# Reading an antibody interface on a pentapeptide repeat protein

The target is a pentapeptide repeat-containing protein from Gaiella sp., and the sequence shown may be only one domain of it. Proteins of this family typically coil their short repeats into a regular, ladder-like helix of β-strands.

Target: DCRLDLVGLRFAKLERVVFRDCRMSECDFYEASLKDVTFERCELRGARFSGATIERVDLSACDLAGASGVDALRGARMSWDDVLANAPVFASALGIEILD

The binder is an antibody Fv, a VH domain paired with a VL domain. Residues are numbered sequentially along each chain, not by an antibody scheme.

Starting design: VH: QVQLQQSDAELVKPGASVKISCKASGYTATNPIFHWVKQKPEQGLEWIGYILASYGITKYNEKFKGKATLTADKSSSTAYMQLNSLTSEDSAVYFCKMFPQAYWGQGTTLTVSS VL: DIVMTQSQKFMSTSLGNRVSVTCKASQNVNEYVAWFQQKPGQSPKTLIYSAKYRQSGVPDRFTGSGSGTDFTLTINNVQSEDLAEYFCQQNYGGSSTFGGGTKLEIK

The two are predicted to dock like this:
């Protein structure tokens, strides 16, 4: 139940952390290290992941709309519904235009 | 809080069509997914399909292809399921369910009677 | 289709006890299993998603575990309001199926 909107966590080392029901809009993880981190029902709209490194990260029921640097989330685990609901952010990261 | 309000019960004749609605309120998700589920008495739950409401992208259980058509109106936050060529086998309670805020509608009872 | 089997159709227990409801998938579904509670005359309520994550507002006495093919919903310190039917559901690959349900009676 944390409010971390616009919080800068640049270069932070996070290990064995669970973020549950957190508001983390535009939270900045630039070059952060995330190990054994779980995001559960978090608002991550506009969060920045550029250059982050991850090891064993789960994202469950999170909203990643408008997030950047999401290529850094390689190896993260998400359910099918999580991937589907956030597909636009992944398409955008690859430069794929979404047609209506 | 999040609420999914479904349309009222329907009593219809075989061969007809019906359109069931599911109006969402109080949610914060940017791209909600609406799933539809059928429940017959004593037969459990059966997944019909989903729609990614903001984009109109659907997936159907093969059993329901041709029977069900899923649509959505993002301006009214309402998902719809149309059931065609109704038979007594379509008599059931139909639920909508949302993701990521995983709430269920109250259900819509459909009775198909000759 | 992936078959989800809940071999126990009925379970009976006493207040305060611990019960485990099991669900077996016919093939690997990774962690993509949800658990639902349905009280008589009501719509289902989501308890657990992705095998182990509790939905917001669900008491801590409900826990989920398992991966692959074997999944368990555990109810600790059973309360009178836990009288319900419990269903598992797999959502592997975007297509879904439900278990047949387990009715919990409280004596």
């Amino acid at each position: 139940d944390c409010r971390l909107d616009l919080v800068g966590l640049r270069f932070a080392k996070l290990e064995r952390v669970v973020f549950r029901d957190c508001r983390m809009s535009e939270c900045d993880f630039y070059e952060a290290s995330l190990k054994d981190v779980t995001f559960e029902r978090c608002e991550l709209r506009g969060a920045r992941f550029s250059g982050a490194t991850i090891e064993r990260v789960d994202l469950s029921a999170c909203d990643l709309a408008g997030a950047s640097g999401v290529d850094a989330l390689r190896g993260a685990r998400m359910s099918w519904d999580d991937v589907l609901a956030n597909a636009p952010v992944f398409a955008s990261a690859l430069g794929i235009e979404i047609l209506d | 809080q999040v609420q999914l309000q479904q349309s009222d019960a329907e009593l219809v004749k075989p061969g007809a069509s019906v359109k069931i609605s599911c109006k969402a309120s109080g949610y914060t998700a940017t791209n909600p997914i609406f799933h539809w589920v059928k429940q017959k008495p004593e037969q459990g739950l059966e997944w019909i399909g989903y729609i990614l409401a903001s984009y109109g992208i659907t997936k159907y259980n093969e059993k329901f292809k041709g029977k069900a058509t899923l649509t959505a109106d993002k301006s009214s936050s309402t998902a719809y399921m149309q059931l065609n060529s109704l038979t007594s086998e379509d008599s059931a309670v139909y639920f909508c369910k949302m993701f990521p805020q995983a709430y269920w509608g109250q259900g819509t009872t459909l009775t198909v009677s000759s | 289709d992936i078959v989800m089997t809940q071999s126990q159709k009925f379970m009976s227990t006493s207040l305060g006890n611990r019960v485990s409801v099991t669900c077996k998938a016919s093939q690997n579904v990774n962690e993509y299993v949800a658990w639902f509670q349905q009280k008589p005359g009501q719509s289902p309520k989501t308890l657990i998603y992705s095998a182990k994550y509790r939905q917001s507002g669900v008491p801590d006495r409900f826990t989920g575990s398992g991966s692959g093919t074997d999944f368990t919903l555990t109810i600790n310190n059973v309360q009178s309001e836990d009288l319900a039917e419990y269903f598992c559901q797999q959502n592997y690959g975007g297509s879904s199926t439900f278990g047949g349900g387990t009715k919990l009676e409280i004596k």

Structures and binding effects here are all computed, never measured in a laboratory.

In the starting model, VH covers a helical patch of the target. Its Ile33 and Phe99 rest against target Asp81 and Ala85, its His35 hydrogen-bonds to Asp81, and its Tyr55 reaches Pro88 and Ile98. VL sits over neighbouring strands and loops, where its Tyr53 touches target Thr38, Glu40 and Ser60, and its Glu31 forms a salt bridge with Arg77.

Each step applies its substitutions to the incumbent, the best design so far. They are kept only if the prediction improves.

## 1. VH Asn31Met and Tyr55Asp

What happens when CDR-H1 takes Asn31Met and CDR-H2 takes Tyr55Asp, both in VH?

Result: the pair is predicted to bind much worse, so the incumbent stays. Asn31 had used its side chain to hydrogen-bond to the backbone of target Ala85, while Tyr55 lay against Pro88 and Ile98. The new complex has no reliable placement, so its contacts can't be read. One likely factor is that a charged Asp suits nonpolar Pro88 and Ile98 poorly.

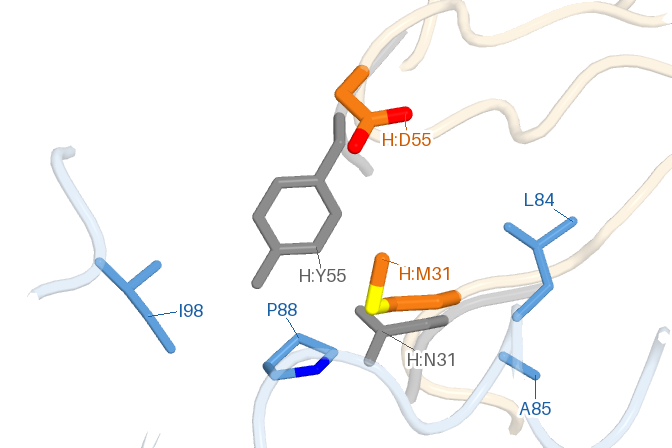
VH Asn31Met and Tyr55Asp near target Leu84, Ala85, Pro88 and Ile98, with the old side chains in gray, the new ones in orange and the target's residues in blue. Each close-up shows one of several predicted models, with close polar atoms joined by dashes; the description keeps to bonds found in a majority of the models.

## 2. VH Thr30Tyr and VL Gly94Ala

How does the interface respond to Thr30Tyr in CDR-H1 of VH together with Gly94Ala in CDR-L3 of VL?

Result: computed binding goes down sharply, and neither substitution is kept. Thr30 had hydrogen-bonded to target Arg45 and Asp63 and touched Ala65; Gly94 made only slight contact with Trp80. The model gives no dependable position for the replacements. Tyr is much bulkier than Thr, which may disturb this polar spot, but the two changes can't be separated.

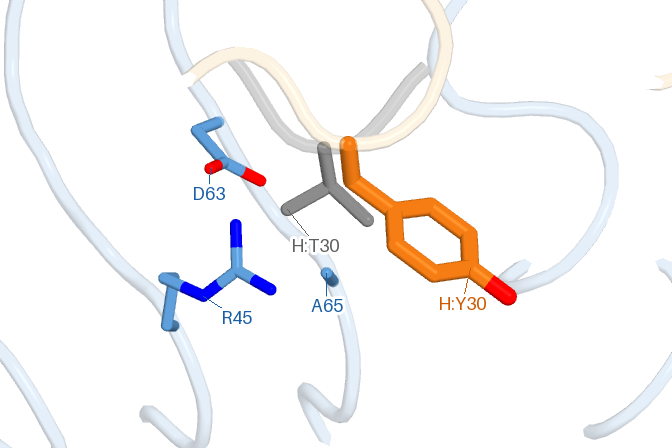
VH Thr30Tyr beside target Arg45, Asp63 and Ala65.

## 3. VH Thr30Ser and VL Tyr32Glu

What if VH takes Thr30Ser in CDR-H1 while VL takes Tyr32Glu in CDR-L1?

Result: the pair is predicted to strengthen binding by a large margin and becomes the new incumbent. Ser30 keeps the hydrogen bonds to target Arg45 and Asp63, giving up only the contact with Ala65. On VL, Tyr32 had touched Met78 and Ser79 and bonded to the backbone of Met78. Glu32 shifts to Ser79 and Trp80, with a hydrogen bond to Trp80's backbone. The gain probably owes something to that new polar contact, though the step doesn't isolate it.

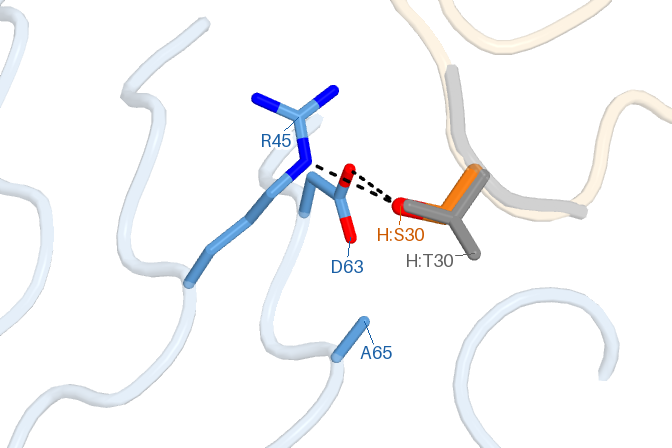
VH Thr30Ser beside target Arg45, Asp63 and Ala65.

## 4. VH Thr28Ile and Phe99His

Can VH take Thr28Ile in CDR-H1 and Phe99His in CDR-H3 at once?

Result: the pair is predicted to be harmless but no improvement, so the incumbent is unchanged. Thr28 loses its hydrogen bond to target Glu43, while Ile28 makes one to Arg45 through its own backbone, and neighbouring Tyr27 now engages Glu43. Phe99 had touched Asp81, Asp82 and Ala85; His99 keeps Asp81 and hydrogen-bonds to Asp82. These losses and gains may roughly cancel.

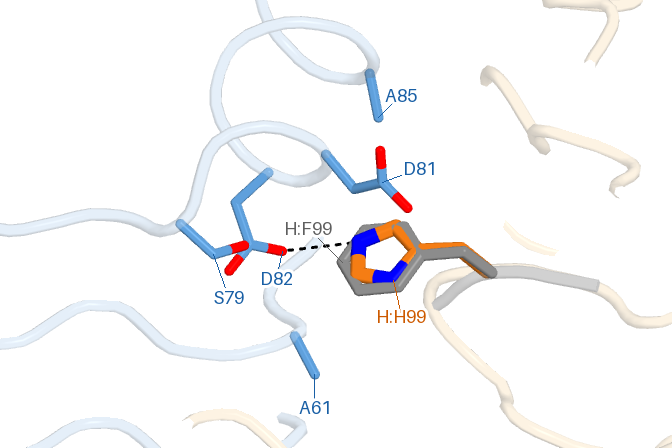
VH Phe99His among target Ala61, Ser79, Asp81, Asp82 and Ala85.

## 5. VH Tyr55Ser and Phe99Leu

How does VH fare with Tyr55Ser in CDR-H2 and Phe99Leu in CDR-H3?

Result: the modelled interaction gets weaker, and the incumbent stands. Ser55 has no steady contact where Tyr55 met target Pro88 and Ile98. Leu99 holds on to Asp81 but drops Asp82 and Ala85, and the hydrogen bond from VH His35 to Asp81 vanishes as well. Pro100 gains contact with Ala85. Losing two aromatic side chains plausibly leaves less surface covered.

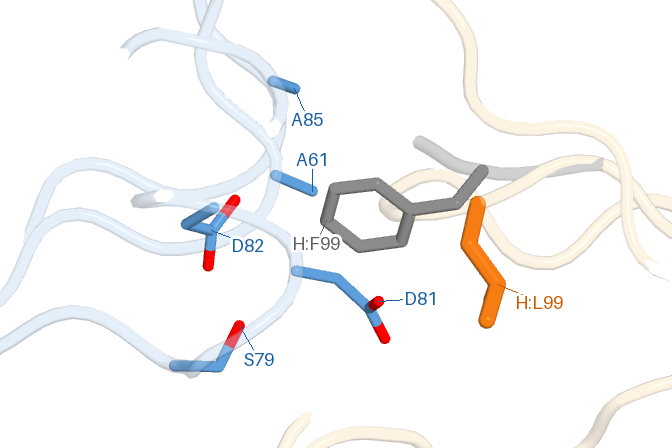
VH Phe99Leu among target Ala61, Ser79, Asp81, Asp82 and Ala85.

## 6. VL Glu32Gln and Gly94Thr

Does VL do as well with Glu32Gln in CDR-L1 and Gly94Thr in CDR-L3?

Result: it is predicted to bind worse, so Glu32 and Gly94 remain. Gln32 still touches target Ser79 but loses both its contact with Trp80 and the hydrogen bond to that residue's backbone. Thr94 has no lasting contact, and Gly94 had little to begin with. Tyr49 of VL picks up Ser60. Gln is close to Glu in size but uncharged, so charge may matter here, though Gly94Thr could share the blame.

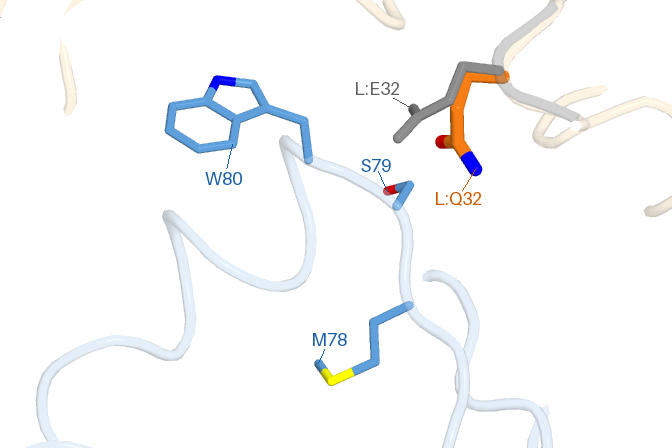
VL Glu32Gln near target Met78, Ser79 and Trp80.

## 7. VH Ser30Phe and VL Ser56Thr

What follows from Ser30Phe in CDR-H1 of VH and Ser56Thr in CDR-L2 of VL?

Result: together they are predicted to weaken binding, and the incumbent holds. Phe30 touches target Ala65 but forfeits every hydrogen bond that Ser30 made to Arg45 and Asp63. Thr56 looks fine on paper, turning a simple contact with Arg41 into hydrogen bonds to Asp21 and Arg41. The likelier problem is Phe30, whose side chain cannot hydrogen-bond to its charged neighbours.

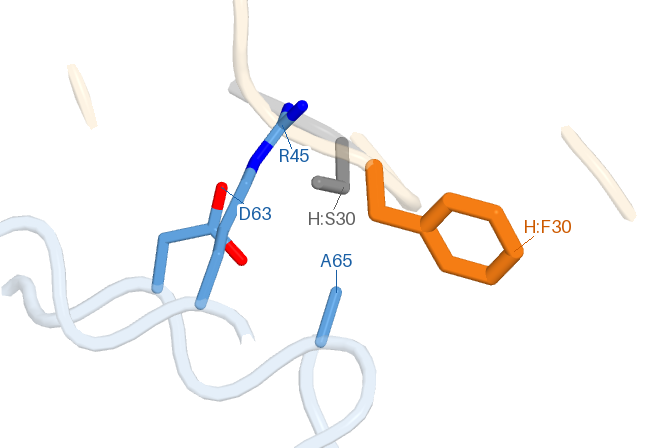
VH Ser30Phe beside target Arg45, Asp63 and Ala65.

## 8. VH Asn31Phe and VL Asn91Met

What does the model make of Asn31Phe in CDR-H1 of VH with Asn91Met in CDR-L3 of VL?

Result: computed binding goes down, and both Asn residues are retained. Phe31 lies against target Ala65, Ala85 and Pro88, a broader nonpolar contact than before, but the hydrogen bond to Ala85's backbone is gone. Met91 only grazes Trp80 and Asp81, where Asn91 had hydrogen-bonded to Asp81. Two polar contacts disappear, and the added nonpolar surface apparently doesn't compensate.

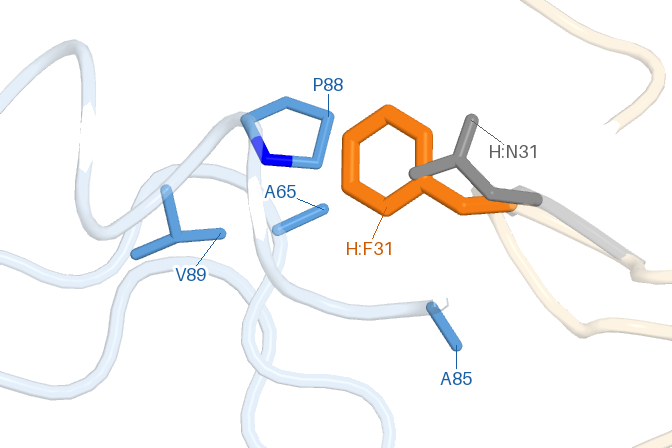
VH Asn31Phe near target Ala65, Ala85, Pro88 and Val89.

## 9. VH Ile33Tyr and Pro100Leu

How does VH respond to Ile33Tyr in CDR-H1 and Pro100Leu in CDR-H3?

Result: the two are predicted to be very harmful, and the incumbent is untouched. Ile33 had nestled against target Asp81, Leu84 and Ala85, and Pro100 against Ala61. With the replacements, the complex is not placed with any confidence. Tyr is larger and more polar than Ile, which may not suit the space beside Leu84 and Ala85, but Pro100Leu could contribute equally.

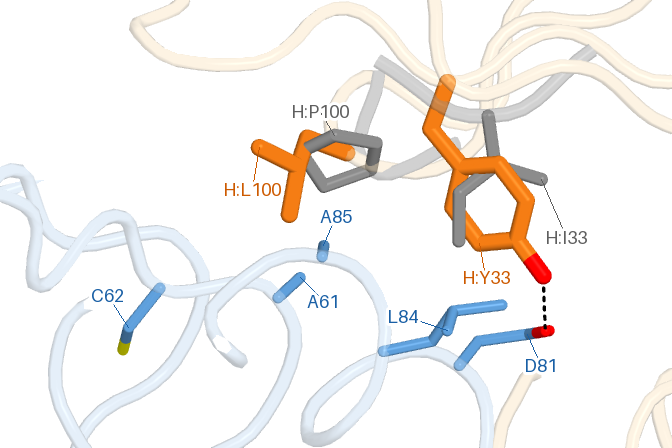
VH Ile33Tyr and Pro100Leu near target Ala61, Cys62, Asp81, Leu84 and Ala85.

## 10. VH Asn31Leu and Ile33Met

What if CDR-H1 of VH carries both Asn31Leu and Ile33Met?

Result: the modelled interaction gets far weaker, so Asn31 and Ile33 stay. Leu31 cannot supply the side-chain hydrogen bond that Asn31 gives to the backbone of target Ala85. Met33 is nonpolar like Ile33, so polarity doesn't explain any fault there. With no trustworthy pose for the new pair, the contacts can't settle which change does the damage.

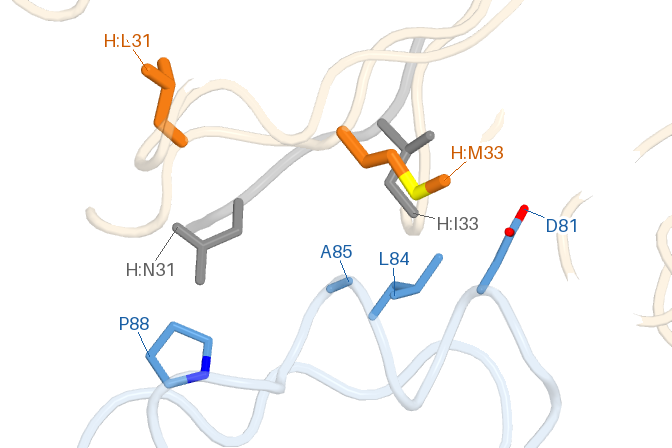
VH Ile33Met and Asn31Leu near target Asp81, Leu84, Ala85 and Pro88.

## 11. VH Ile33Val and VL Gly93Gln

Is there room for Ile33Val in CDR-H1 of VH and Gly93Gln in CDR-L3 of VL?

Result: the combination is predicted to bind worse and is set aside. Val33, slightly smaller than Ile, still meets target Leu84 and Ala85 but no longer reaches Asp81. Gln93 gains contact with Trp80, and VH Tyr50 gains a hydrogen bond to the same residue. The lost contact at position 33 may count, yet the contacts overall don't clearly explain the decline.

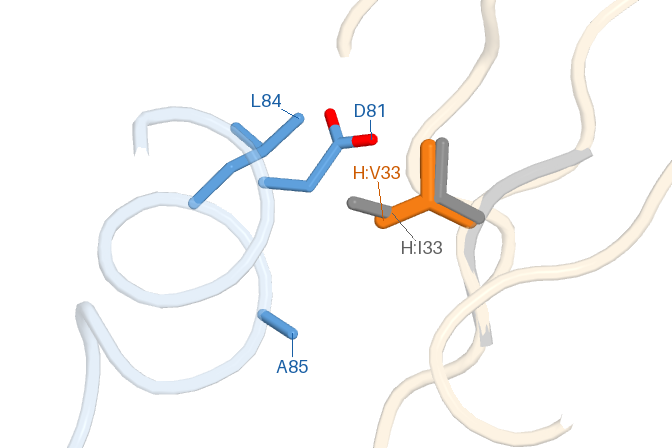
VH Ile33Val near target Asp81, Leu84 and Ala85.

## 12. VH Ile33Ala and VL Tyr53Arg

What comes of Ile33Ala in CDR-H1 of VH plus Tyr53Arg in CDR-L2 of VL?

Result: binding is predicted to be much worse, and the incumbent remains. Ala33 has no steady contact with the target. Arg53 forms salt bridges with Glu40 and Asp58, but it also brings positive charge close to Arg77. Elsewhere, VL Glu31 loses its salt bridge with Arg77, and VH His35 its hydrogen bond to Asp81. Ala is probably too small to fill Ile33's place, and the crowding of like charges may add to the cost.

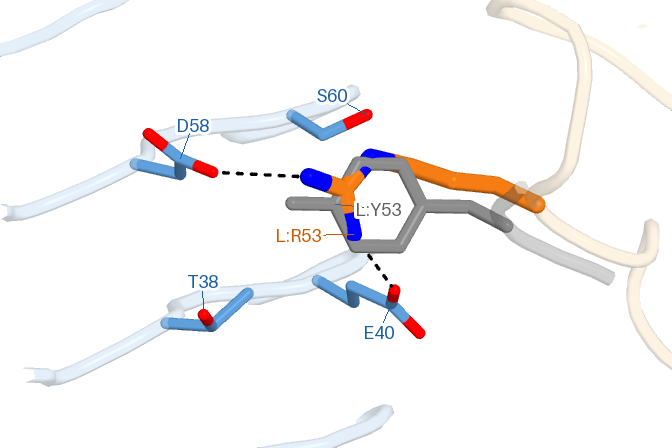
VL Tyr53Arg near target Thr38, Glu40, Asp58 and Ser60.

## 13. VH Leu52Ala and Tyr55Asn

How does CDR-H2 of VH manage with Leu52Ala and Tyr55Asn?

Result: these substitutions are predicted to be harmful, and neither is adopted. Ala52 still touches target Leu84, as Leu52 did, though with a smaller side chain. Asn55 finds no stable partner, so the contacts Tyr55 made with Pro88 and Ile98 are lost. That loss is the more visible one; a small polar side chain offers little to two nonpolar residues.

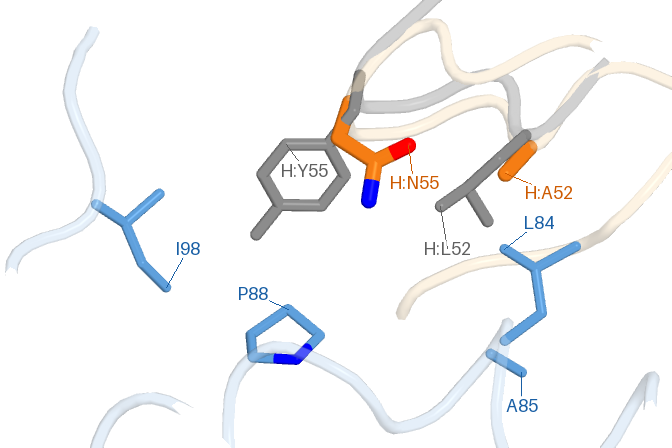
VH Leu52Ala and Tyr55Asn near target Leu84, Ala85, Pro88 and Ile98.

## 14. VH Phe99Tyr and VL Glu31Asn

What changes with Phe99Tyr in CDR-H3 of VH and Glu31Asn in CDR-L1 of VL?

Result: computed binding drops, leaving the incumbent in place. Tyr99 touches target Ala61, Asp81 and Asp82 and hydrogen-bonds to Asp82, though it leaves Ala85. Asn31 on VL makes no steady contact, whereas Glu31 had a salt bridge with Arg77, despite sitting near the like-charged Asp58. Losing that salt bridge is the plainest candidate cause, since Asn carries no charge.

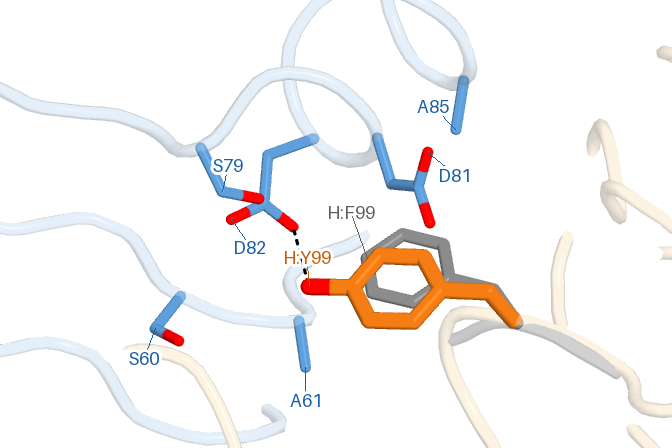
VH Phe99Tyr among target Ser60, Ala61, Ser79, Asp81, Asp82 and Ala85.

## 15. VH Asn31Met and VL Ser50His

Does the design gain from Asn31Met in CDR-H1 of VH with Ser50His in CDR-L2 of VL?

Result: no, the pair is predicted to weaken binding, and the incumbent continues. His50 forms new hydrogen bonds to target Ser60 and Ser79, where Ser50 had made only faint contact. Met31, however, trades Asn31's hydrogen bond at Ala85 for contact with Pro88, and VH His35 loses its hydrogen bond to Asp81. The lost polar contacts on VH may outweigh the VL gains.

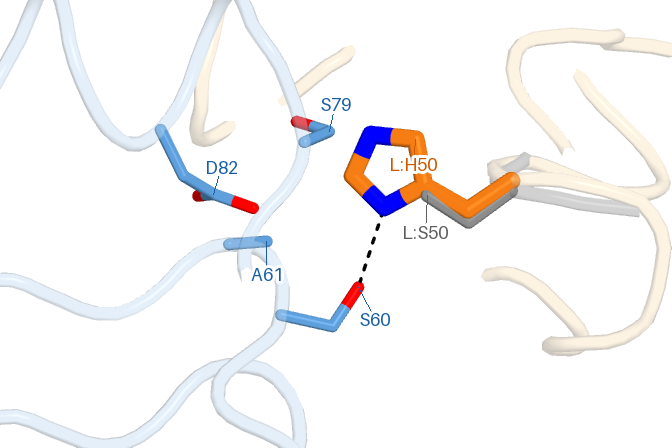
VL Ser50His near target Ser60, Ala61, Ser79 and Asp82.

## 16. VH Tyr50Gly and VL Gly94Ala

What does Tyr50Gly in CDR-H2 of VH do alongside Gly94Ala in CDR-L3 of VL?

Result: the modelled interaction gets much weaker, and Tyr50 and Gly94 are kept. Tyr50 had rested against target Leu84; Gly50, with no side chain, touches nothing steadily. VH Asn31 loses contact with Ala85, and VL Glu32 its hydrogen bond to Trp80's backbone. A new salt bridge from VH Lys59 to Asp81 doesn't offset this. The hole left by Tyr50 is a reasonable suspect, though Gly94Ala is not cleared.

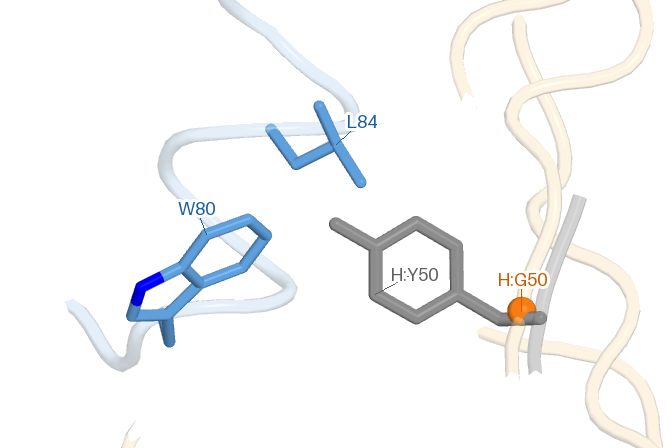
VH Tyr50Gly near target Trp80 and Leu84.

## 17. VH Ser30Tyr and VL Gly94Lys

How do Ser30Tyr in CDR-H1 of VH and Gly94Lys in CDR-L3 of VL perform together?

Result: they are predicted to bind far worse, and the incumbent persists. Ser30 has hydrogen bonds to target Arg45 and Asp63 to lose, while Gly94 only brushes Trp80. No believable pose emerges for the new complex. A large aromatic ring may simply be a poor replacement for a small hydroxyl side chain, but Lys94 also adds bulk and charge.

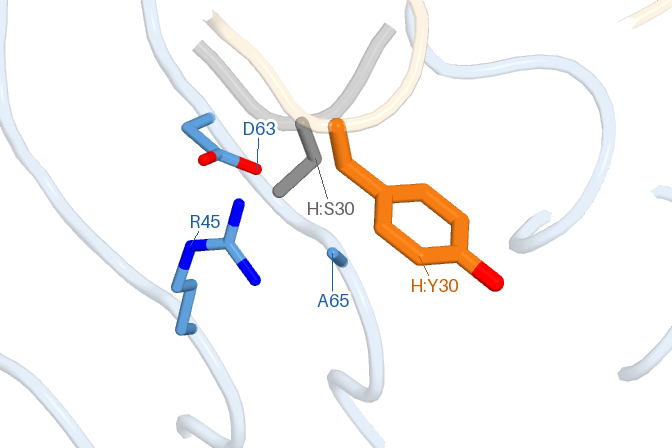
VH Ser30Tyr beside target Arg45, Asp63 and Ala65.

## 18. VH Thr28Ile and Ala102Met

What is the effect of Thr28Ile in CDR-H1 and Ala102Met in CDR-H3, both in VH?

Result: the pair is predicted to be helpful, and it replaces the incumbent. Ile28 hydrogen-bonds to target Arg45 through its backbone, and VH Tyr27 takes up the hydrogen bond to Glu43 that Thr28 had made. Met102 makes slight contact with Ala61, where Ala102 had none. These are modest changes, and they don't fully explain the gain or show which substitution earns it.

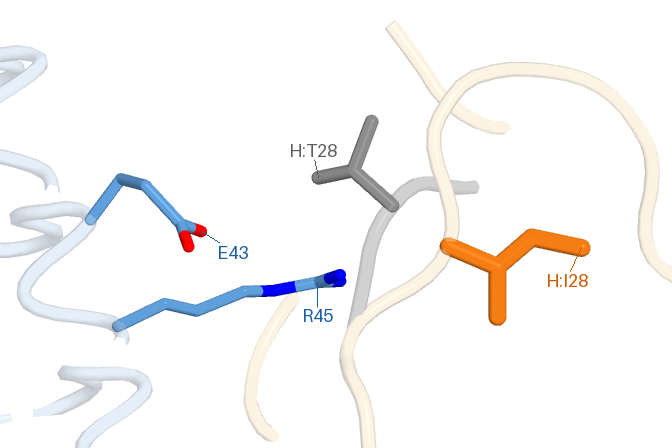
VH Thr28Ile near target Glu43 and Arg45.

## The final design

The overall best is the design from step 18. It carries Thr28Ile, Thr30Ser and Ala102Met in VH and Tyr32Glu in VL. It is predicted to bind far better than the start, with moderate confidence in the modelled interface.

Final design: VH: QVQLQQSDAELVKPGASVKISCKASGYIASNPIFHWVKQKPEQGLEWIGYILASYGITKYNEKFKGKATLTADKSSSTAYMQLNSLTSEDSAVYFCKMFPQMYWGQGTTLTVSS VL: DIVMTQSQKFMSTSLGNRVSVTCKASQNVNEEVAWFQQKPGQSPKTLIYSAKYRQSGVPDRFTGSGSGTDFTLTINNVQSEDLAEYFCQQNYGGSSTFGGGTKLEIK

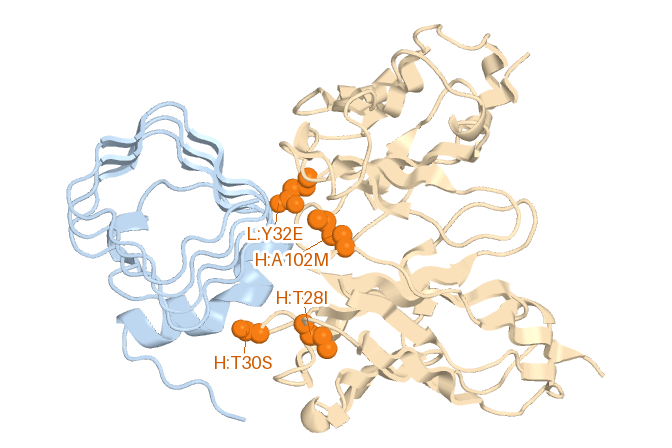
The whole final complex, with the target in pale blue, the binder in pale orange and the side chains that differ from the start as orange spheres.

## What this target wants from a binder

The predictions favor a nonpolar VH core against the target's helical patch. Ile33 is the best side chain tried at its position: Val, Met, Ala and Tyr all came with weaker predicted binding, though always beside another substitution. Tyr50 and Leu52 cover Leu84, and Tyr55 covers Pro88 and Ile98, where Asp, Ser and Asn each accompanied a loss. Position 99 needs a ring more than a particular one: His was tolerated in its pairing, while the losses with Leu and Tyr had other possible causes.

Around that core, polar side chains matter. VH position 30 favors a small hydroxyl residue facing Arg45 and Asp63, and both Phe and Tyr coincided with losses. VH Asn31 looks worth keeping for its bond to Ala85's backbone, since Met, Leu and Phe all fared worse in combination.

On VL, the predictions favor negative charge at positions 31 and 32, near Arg77 and Trp80, and an aromatic Tyr53 over Arg. Every change at Gly94 accompanied a decline, so leaving it alone is the cautious choice, although none was tested by itself.

The broader lesson is to avoid trading a polar contact for extra greasy surface, or an aromatic contact for a small polar side chain. New contacts alone are a poor guide, because several weaker designs gained some too.